# Designing a minibinder against a TfoX N-terminal domain

A phenylalanine sits in a loop between a methionine and a pair of glycines, an aromatic landmark on the target, a TfoX N-terminal domain-containing protein from Pseudomonadota.

Target sequence: MTETMNDVGLLLQRAREALPDLTLEEKRMFGGVCLMLRGNMLCHASKKGLMVRVGKDQETVALKLKHFAPCEGAGHPMPGFVIIEPKGLQGDKGLQTGLIMALEYVAALPVKKPKATATKPKIVSHRR

Starting binder, 88 residues: EEEEEEVDEIRMLLYMLADDVLEYIKRRLSGEGESEEEEEETMSNIDSGFDDFSDVFDNMPESAKEKVLLELISLIVIVFILALLLAA

Modelled complex:
Amino acid sequence: MTETMNDVGLLLQRAREALPDLTLEEKRMFGGVCLMLRGNMLCHASKKGLMVRVGKDQETVALKLKHFAPCEGAGHPMPGFVIIEPKGLQGDKGLQTGLIMALEYVAALPVKKPKATATKPKIVSHRR
Amino acid sequence: EEEEEEVDEIRMLLYMLADDVLEYIKRRLSGEGESEEEEEETMSNIDSGFDDFSDVFDNMPESAKEKVLLELISLIVIVFILALLLAA
């Protein structure tokens, strides 16, 4: 009956189609879904819109775009993040512009993987 | 330099979690739209947000954890005080 929950799924599909062929990991958080690129947050899709991580250098330019707004949580600014409001997501242009800016910044970040310091369980039990 | 970007990311997660909790408190105190489905969704979002924060927090360097922990404690105290003040 409510279409609100499907809007996030559609937004994620549109975001994946707007990006080149990348390996993106999905992680559910904060009532929405985050797309991760090599362990770094790229964007977060929710009913509030699409939050994109553009970095501090691009933030001023991104905020000049129509329907791009500063990201704040609990009254605290979140530098390097902007949110594309739902009105700016009706067409693909705002979506693609925000995602490309985020990709330029996030792809330049060092890869963040869970630390997997492997111990060496090499002993193979074998009956042959 | 790389530590500042990690702190910014964790701060973003912390503040998004706080925003969800404050929104929940505002809905409870307004008395409007107190449907059981909305309450369950809001509480699930808060649980999910805390789990997400915990995952990122556990992967941080220990020096960064202390700074974030102090901010988290301060935020918890503020939210608790706001809930007490707004409760009728």

Every structure and every effect on binding described here is computed by a predictive model, and none is measured. Each variant is made from the template, the best design so far, and ranked against it. Replacements always refer to the binder. The first template is the starting design, which the model cannot place reliably on the target.

## 1. E5W/L17W

What happens with two tryptophans in the binder's first helix?

Prediction: The ranking is about the same. Large aromatic rings can bury much surface, but neither the old Glu5 and Leu17 nor the new tryptophans have contacts that can be trusted, because the binder's placement remains uncertain. The template stays.

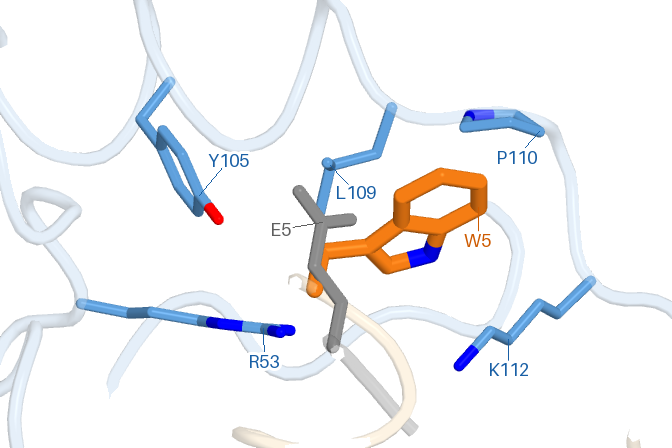
E5W near target Arg53, Tyr105 and Leu109, with the old side chain gray, the new one orange and the target's residues blue. Each close-up shows one of several predicted models, with close polar atoms joined by dashes; only those that persist from model to model count as bonds in the text.

## 2. A18L/D52S

How does a larger hydrophobic residue in helix 1 fare alongside the removal of an acid from helix 2?

Prediction: This variant ranks level with the template and is set aside. Leucine adds bulk and serine drops a charge, but with no dependable docking before or after, contacts offer no explanation.

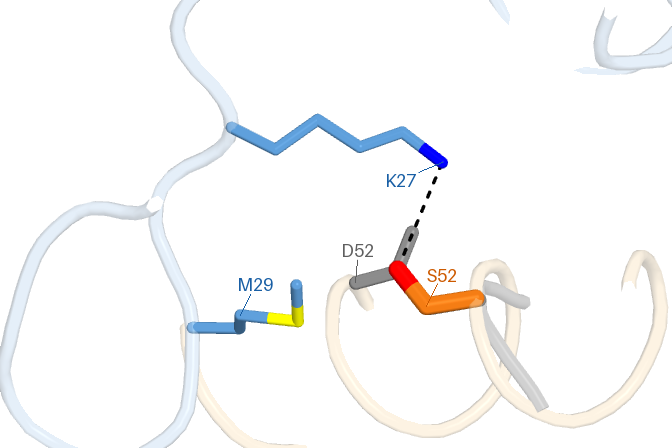
D52S, with the old binder laid onto the new pose, near target Lys27 and Met29.

## 3. D20Q/I78Q

What does glutamine do in place of an aspartate in helix 1 and an isoleucine in helix 3?

Prediction: The variant ranks higher and becomes the template. The binder now has a credible placement, with Gln20 against the target's Phe30 and Gln78 hydrogen-bonded to the target's His76. A longer, neutral side chain plausibly suits an aromatic neighbor better than aspartate, and an amide offers a hydrogen bond that isoleucine cannot. Either replacement, or both, could be responsible.

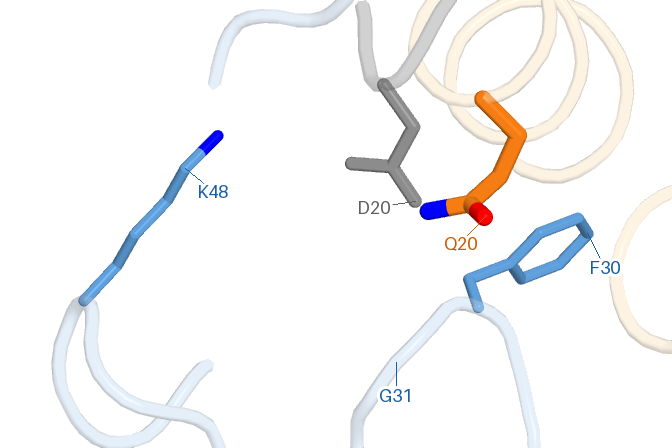
D20Q beside target Phe30, Gly31 and Lys48.

## 4. E9A/D52R

What follows when one binder acid becomes alanine and another becomes arginine?

Prediction: The rank hardly moves, so the template is kept. Glu9 loses its salt bridge to the target's Lys112, and Ala9 only grazes Arg53. Position 52 gives up its bridge to the target's Lys27, while the arginine lies against Met29 and hydrogen-bonds to the backbone of Gly39. Elsewhere, binder Glu4 pairs with target Lys56, and binder Ser48 meets target Met29. Gains and losses may cancel.

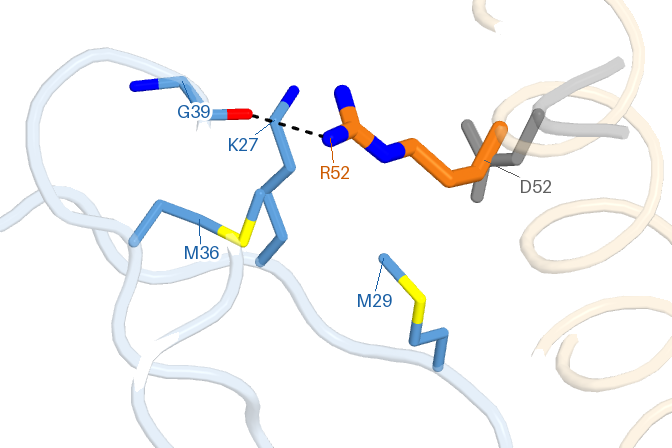
D52R among target Lys27, Met29, Met36 and Gly39.

## 5. E9D/Y15F

How does helix 1 respond to a shorter acid and a ring without its hydroxyl?

Prediction: It ranks lower, and the model no longer settles on a placement. In the template, which stays, Glu9 reaches the target's Lys112 and Tyr15 rests on Gly73, His76 and Met78. Aspartate has less reach and is less favorable in a helix, while phenylalanine lacks a polar tip. Either could matter.

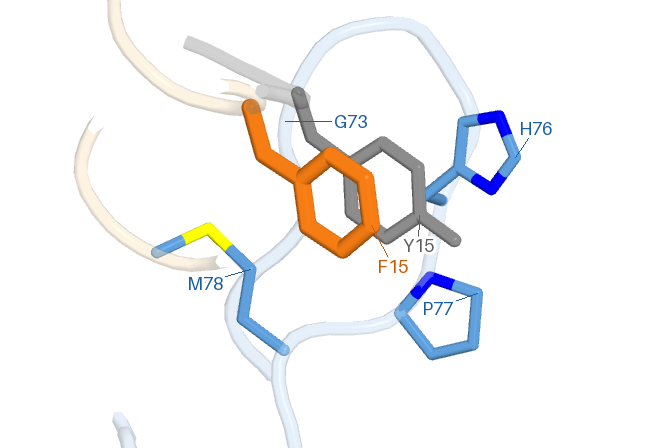
Y15F next to target Gly73, His76, Pro77 and Met78.

## 6. E34M/D52E

What comes of a methionine in a binder loop and a longer acid in helix 2?

Prediction: A higher rank makes this the new template. Glu52 keeps the salt bridge that aspartate made with the target's Lys27 and also leans on Met29, probably thanks to its extra methylene. Binder Glu4 gains a bridge to target Lys56. Position 34 has no lasting contact in either form, although an indirect contribution cannot be excluded.

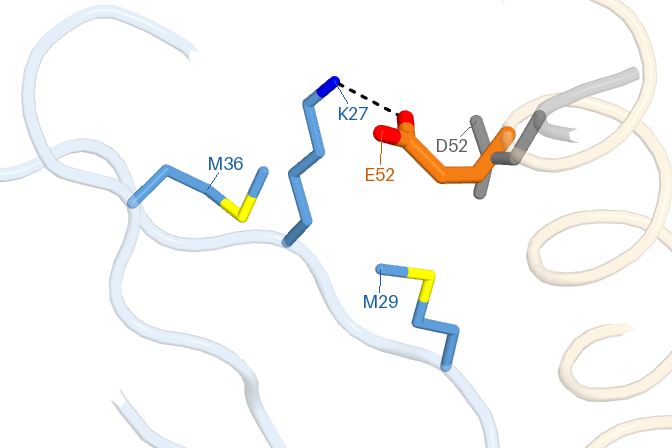
D52E with target Lys27, Met29 and Met36.

## 7. M16N/N45A

What if helix 1 trades a methionine for asparagine while helix 2 trades an asparagine for alanine?

Prediction: The pair ranks lower and is dropped. Binder Met16 lies against the target's Phe30, Met51 and Met78, whereas the short, polar Asn16 retains only Phe30. Binder Asn45 hydrogen-bonds to the backbone of target Gly31, whereas Ala45 merely brushes Phe30 and Gly31. Poorer hydrophobic filling and the missing hydrogen bond are both plausible costs.

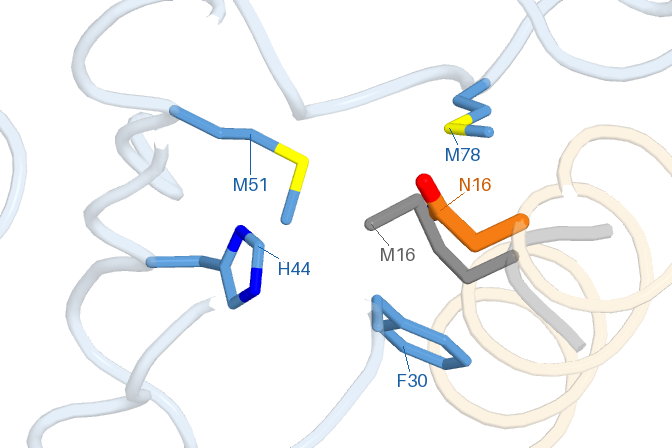
M16N facing target Phe30, His44, Met51 and Met78.

## 8. E4D/E52Q

How does the design take a shortened acid in helix 1 and a neutralized one in helix 2?

Prediction: There is no real change in rank, and the template stands. Asp4 is only just in contact with the target's Lys56, where Glu4 forms a salt bridge. Gln52 still lies against target Met29 and exchanges the bridge to Lys27 for a hydrogen bond. Neither charge pair seems essential here.

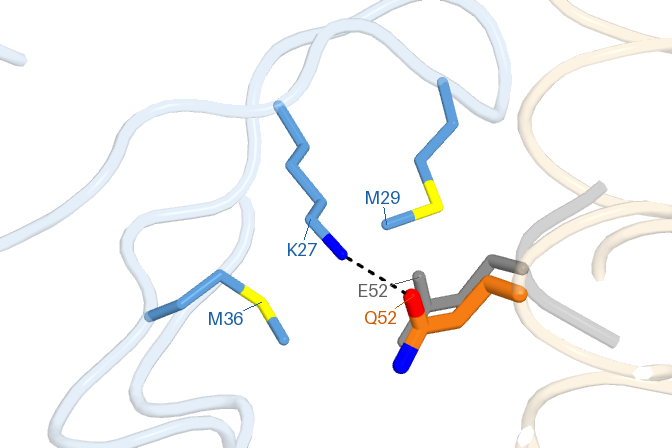
E52Q alongside target Lys27, Met29 and Met36.

## 9. D19E/N45S

What is the effect of lengthening an acid in helix 1 and shrinking a polar residue in helix 2?

Prediction: This variant ranks higher, and both replacements are carried forward. Like aspartate, Glu19 pairs with the target's Lys48, touches Gly73 and hydrogen-bonds to the backbone of Ala74, but it also nestles against Ala74. Ser45 hydrogen-bonds to the backbone of target Phe30 as well as Gly31, where asparagine reaches only Gly31. Both appear to fit their loops more closely, and their contributions cannot be separated.

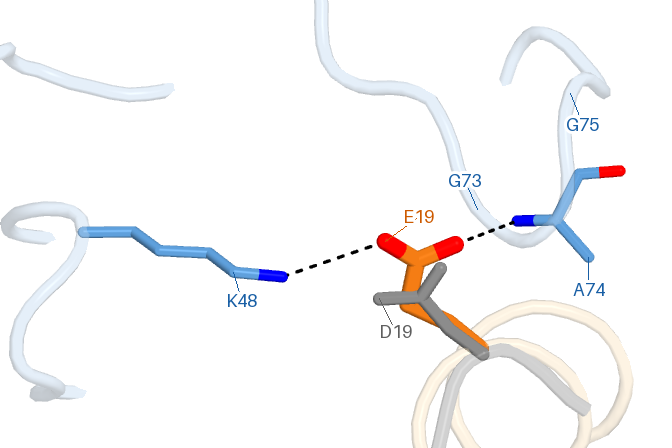
D19E near target Lys48, Gly73, Ala74 and Gly75.

## 10. Y15T/Q78S

How do small hydroxyl-bearing residues compare with the tyrosine in helix 1 and the glutamine in helix 3?

Prediction: They rank lower, leaving the template in place. Thr15 still meets the target's Gly73, His76 and Met78, and Ser78 still hydrogen-bonds to His76. Binder Leu17 and Leu75 gain contact with target Phe30 and His76, respectively. However, binder Glu9 loses a bridge to target Arg53, and Glu19 no longer rests on Ala74. Smaller side chains may cover the same partners less fully and let the helix shift.

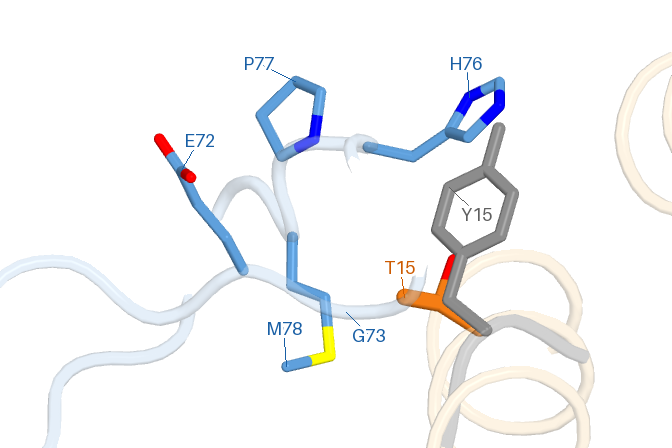
Y15T by target Glu72, Gly73, His76 and Met78.

## 11. E5R/D58A

What results from reversing a charge early in helix 1 and removing one from helix 2?

Prediction: The result is essentially a tie, and the template is retained. Glu5 hydrogen-bonds to the target's Tyr105, whereas Arg5 lies along Tyr105 and Leu109, perhaps an even exchange. Position 58 has no persistent partner either way. Binder Leu22 loses touch with target Ala74.

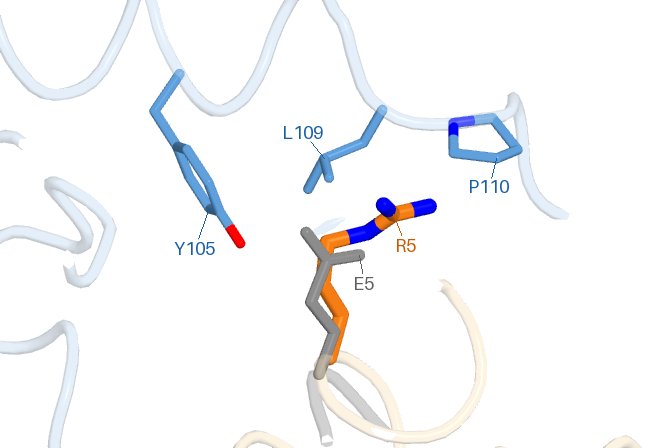
E5R beside target Tyr105, Leu109 and Pro110.

## 12. E9K/E52Y

Where does a variant land with lysine and tyrosine in place of two interface glutamates?

Prediction: It ranks lower and is not kept. Glu9 bridges to the target's Arg53 and Lys112, whereas Lys9 brings a positive charge near Lys112, which is likely repulsive. Tyr52 spreads over target Met29, Phe30 and Met36 but forfeits the Lys27 bridge.

Other contacts rearrange too. Binder Glu6, Met16 and Leu17 pick up target Lys112, Met41 and Phe30, respectively, while binder Glu4 and Met12 let go of Lys56 and Met41. The added hydrophobic contact apparently cannot offset the poorer charge match.

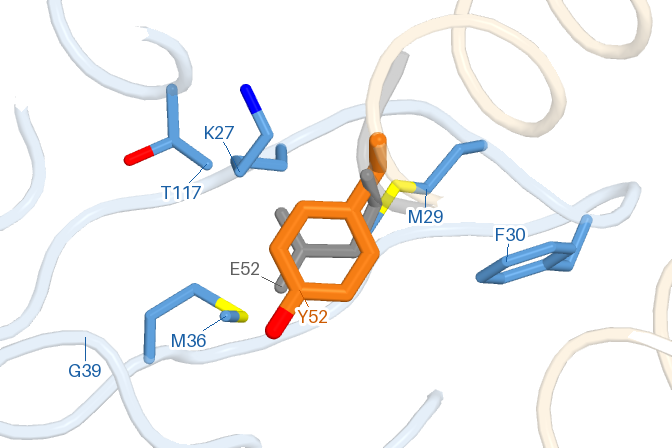
E52Y amid target Lys27, Met29, Phe30 and Met36.

## 13. Y15I/D55Q

What do a branched hydrophobic residue in helix 1 and an amide in helix 2 bring?

Prediction: The template stays, as this variant ranks lower. Ile15 keeps tyrosine's partners on the target, Gly73, His76 and Met78. Asp55 sits against target Lys115, while Gln55 only skims Lys27. As with Thr15, binder Leu17 gains target Phe30 and Glu19 stops resting on Ala74. This repeated shift suggests that the tyrosine helps seat the helix, though losing Asp55 may also count.

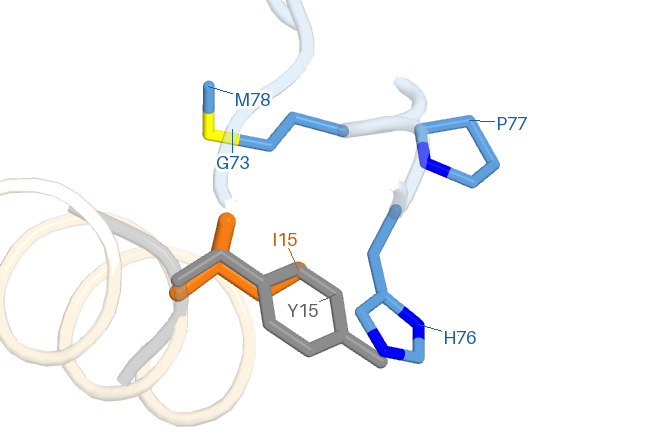
Y15I against target Gly73, His76, Pro77 and Met78.

## 14. M16Y/E52I

How does tyrosine in helix 1 combine with isoleucine in helix 2?

Prediction: The variant ranks far lower and has no reliable placement. In the template, which is retained, Met16 fits among the target's Phe30, His44, Met51 and Met78, and Glu52 engages Lys27 and Met29. A rigid ring may fit less well than flexible methionine, and isoleucine can form neither a salt bridge nor a side-chain hydrogen bond.

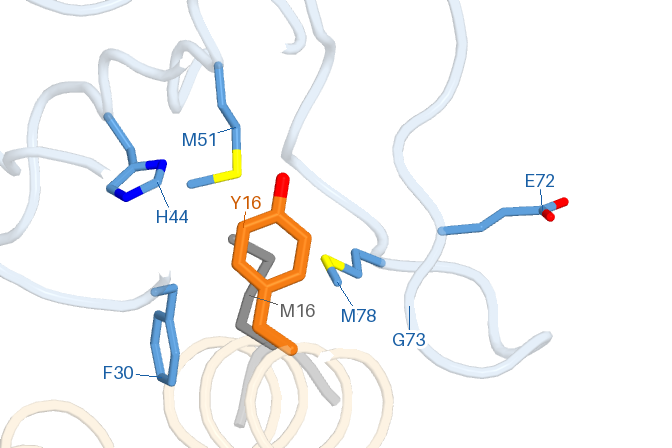
M16Y surrounded by target Phe30, His44, Met51 and Met78.

## 15. M16Y/Q20K

What about the same tyrosine with a lysine one helical turn away?

Prediction: Again the rank is far lower, and the template holds. Tyr16 touches the same target residues as methionine, and Lys20 lies on Phe30 as glutamine does. Binder Glu5 even adds a backbone hydrogen bond with target Arg53 and contact with Leu109, while Leu17 reaches Phe30. These contacts do not explain the drop. Tyr16 is the likely cause because both large declines share it, but it is never tried alone.

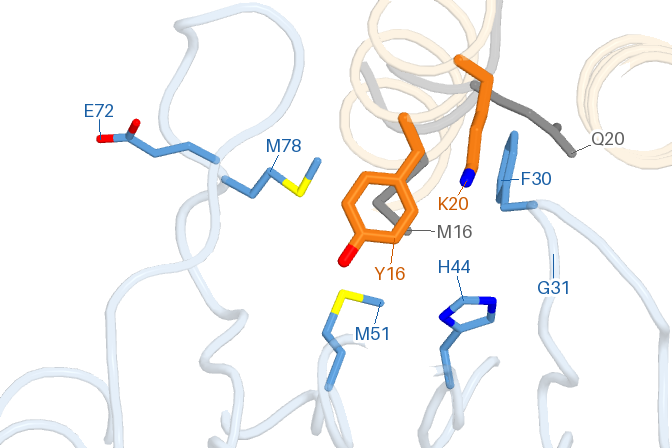
M16Y and Q20K with target Phe30, Gly31, His44, Met51 and Met78.

## 16. E1S/S48A

What changes with serine at the binder's N-terminus and alanine in helix 2?

Prediction: This design ranks higher and becomes the template. Position 1 has no steady partner before or after, and Ala48, like serine, only brushes the target's Arg28 and Met29. Binder Leu22 loses contact with target Ala74. The contacts leave the gain unexplained, though alanine's preference for helices might help.

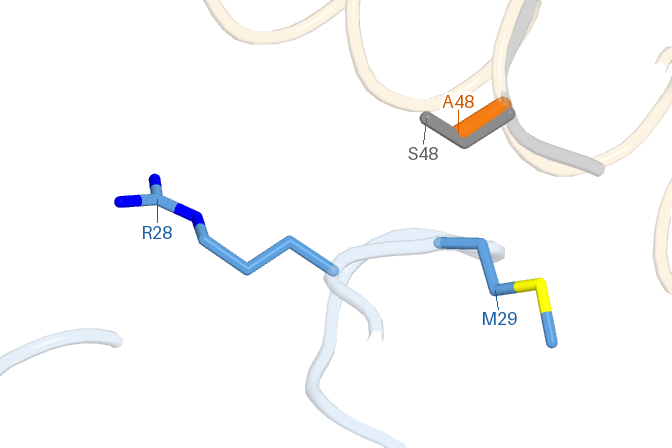
S48A near target Arg28 and Met29.

## The final design

Variant 16 is the best overall, ranking far higher than the start, with a confidently predicted interface. It carries E1S/D19E/D20Q/E34M/N45S/S48A/D52E/I78Q.

Final sequence: SEEEEEVDEIRMLLYMLAEQVLEYIKRRLSGEGMSEEEEEETMSSIDAGFDEFSDVFDNMPESAKEKVLLELISLIVQVFILALLLAA

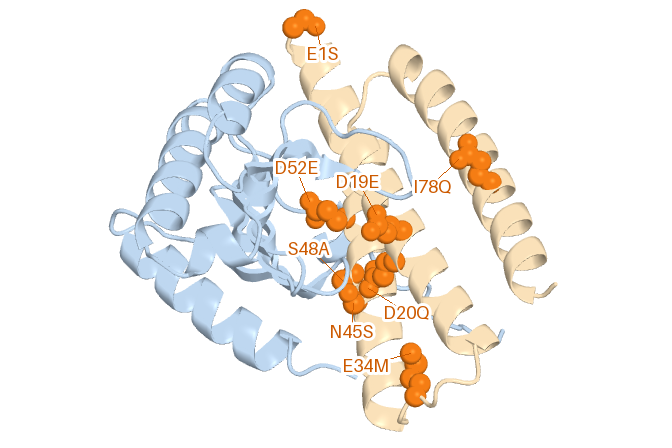
The whole final complex, with the target pale blue, the binder pale orange and side chains that differ from the start as orange spheres.

## What does this target want from a binder?

The predictions favor a hydrophobic center on helix 1. Binder Met12 and Met16 cover the target's Met51 and Met78, with Met12 also reaching Met41 and Phe81, and Met16 reaching Phe30 and His44. Binder Leu13, Leu17 and Gln20 surround target Phe30, and Tyr15 lies across Gly73, His76 and Met78.

Around this center, they favor acids facing the target's basic residues: Glu4 and Asp8 at Lys56, Glu9 at Arg53 and Lys112, Glu19 and Glu23 at Lys48, and Glu52 at Lys27. Polar groups complete the fit, with binder Ser45 bonding to the backbone of target Phe30 and Gly31, Gln78 to His76, and Glu5 to Tyr105. Positions 4, 5 and 52 show some tolerance, including glutamine or arginine at 52.

The predictions argue against asparagine or tyrosine at binder position 16, phenylalanine, threonine or isoleucine at 15, lysine or aspartate at 9, alanine at 45, and tyrosine or isoleucine at 52. Since every variant changes two positions, these preferences remain inferences.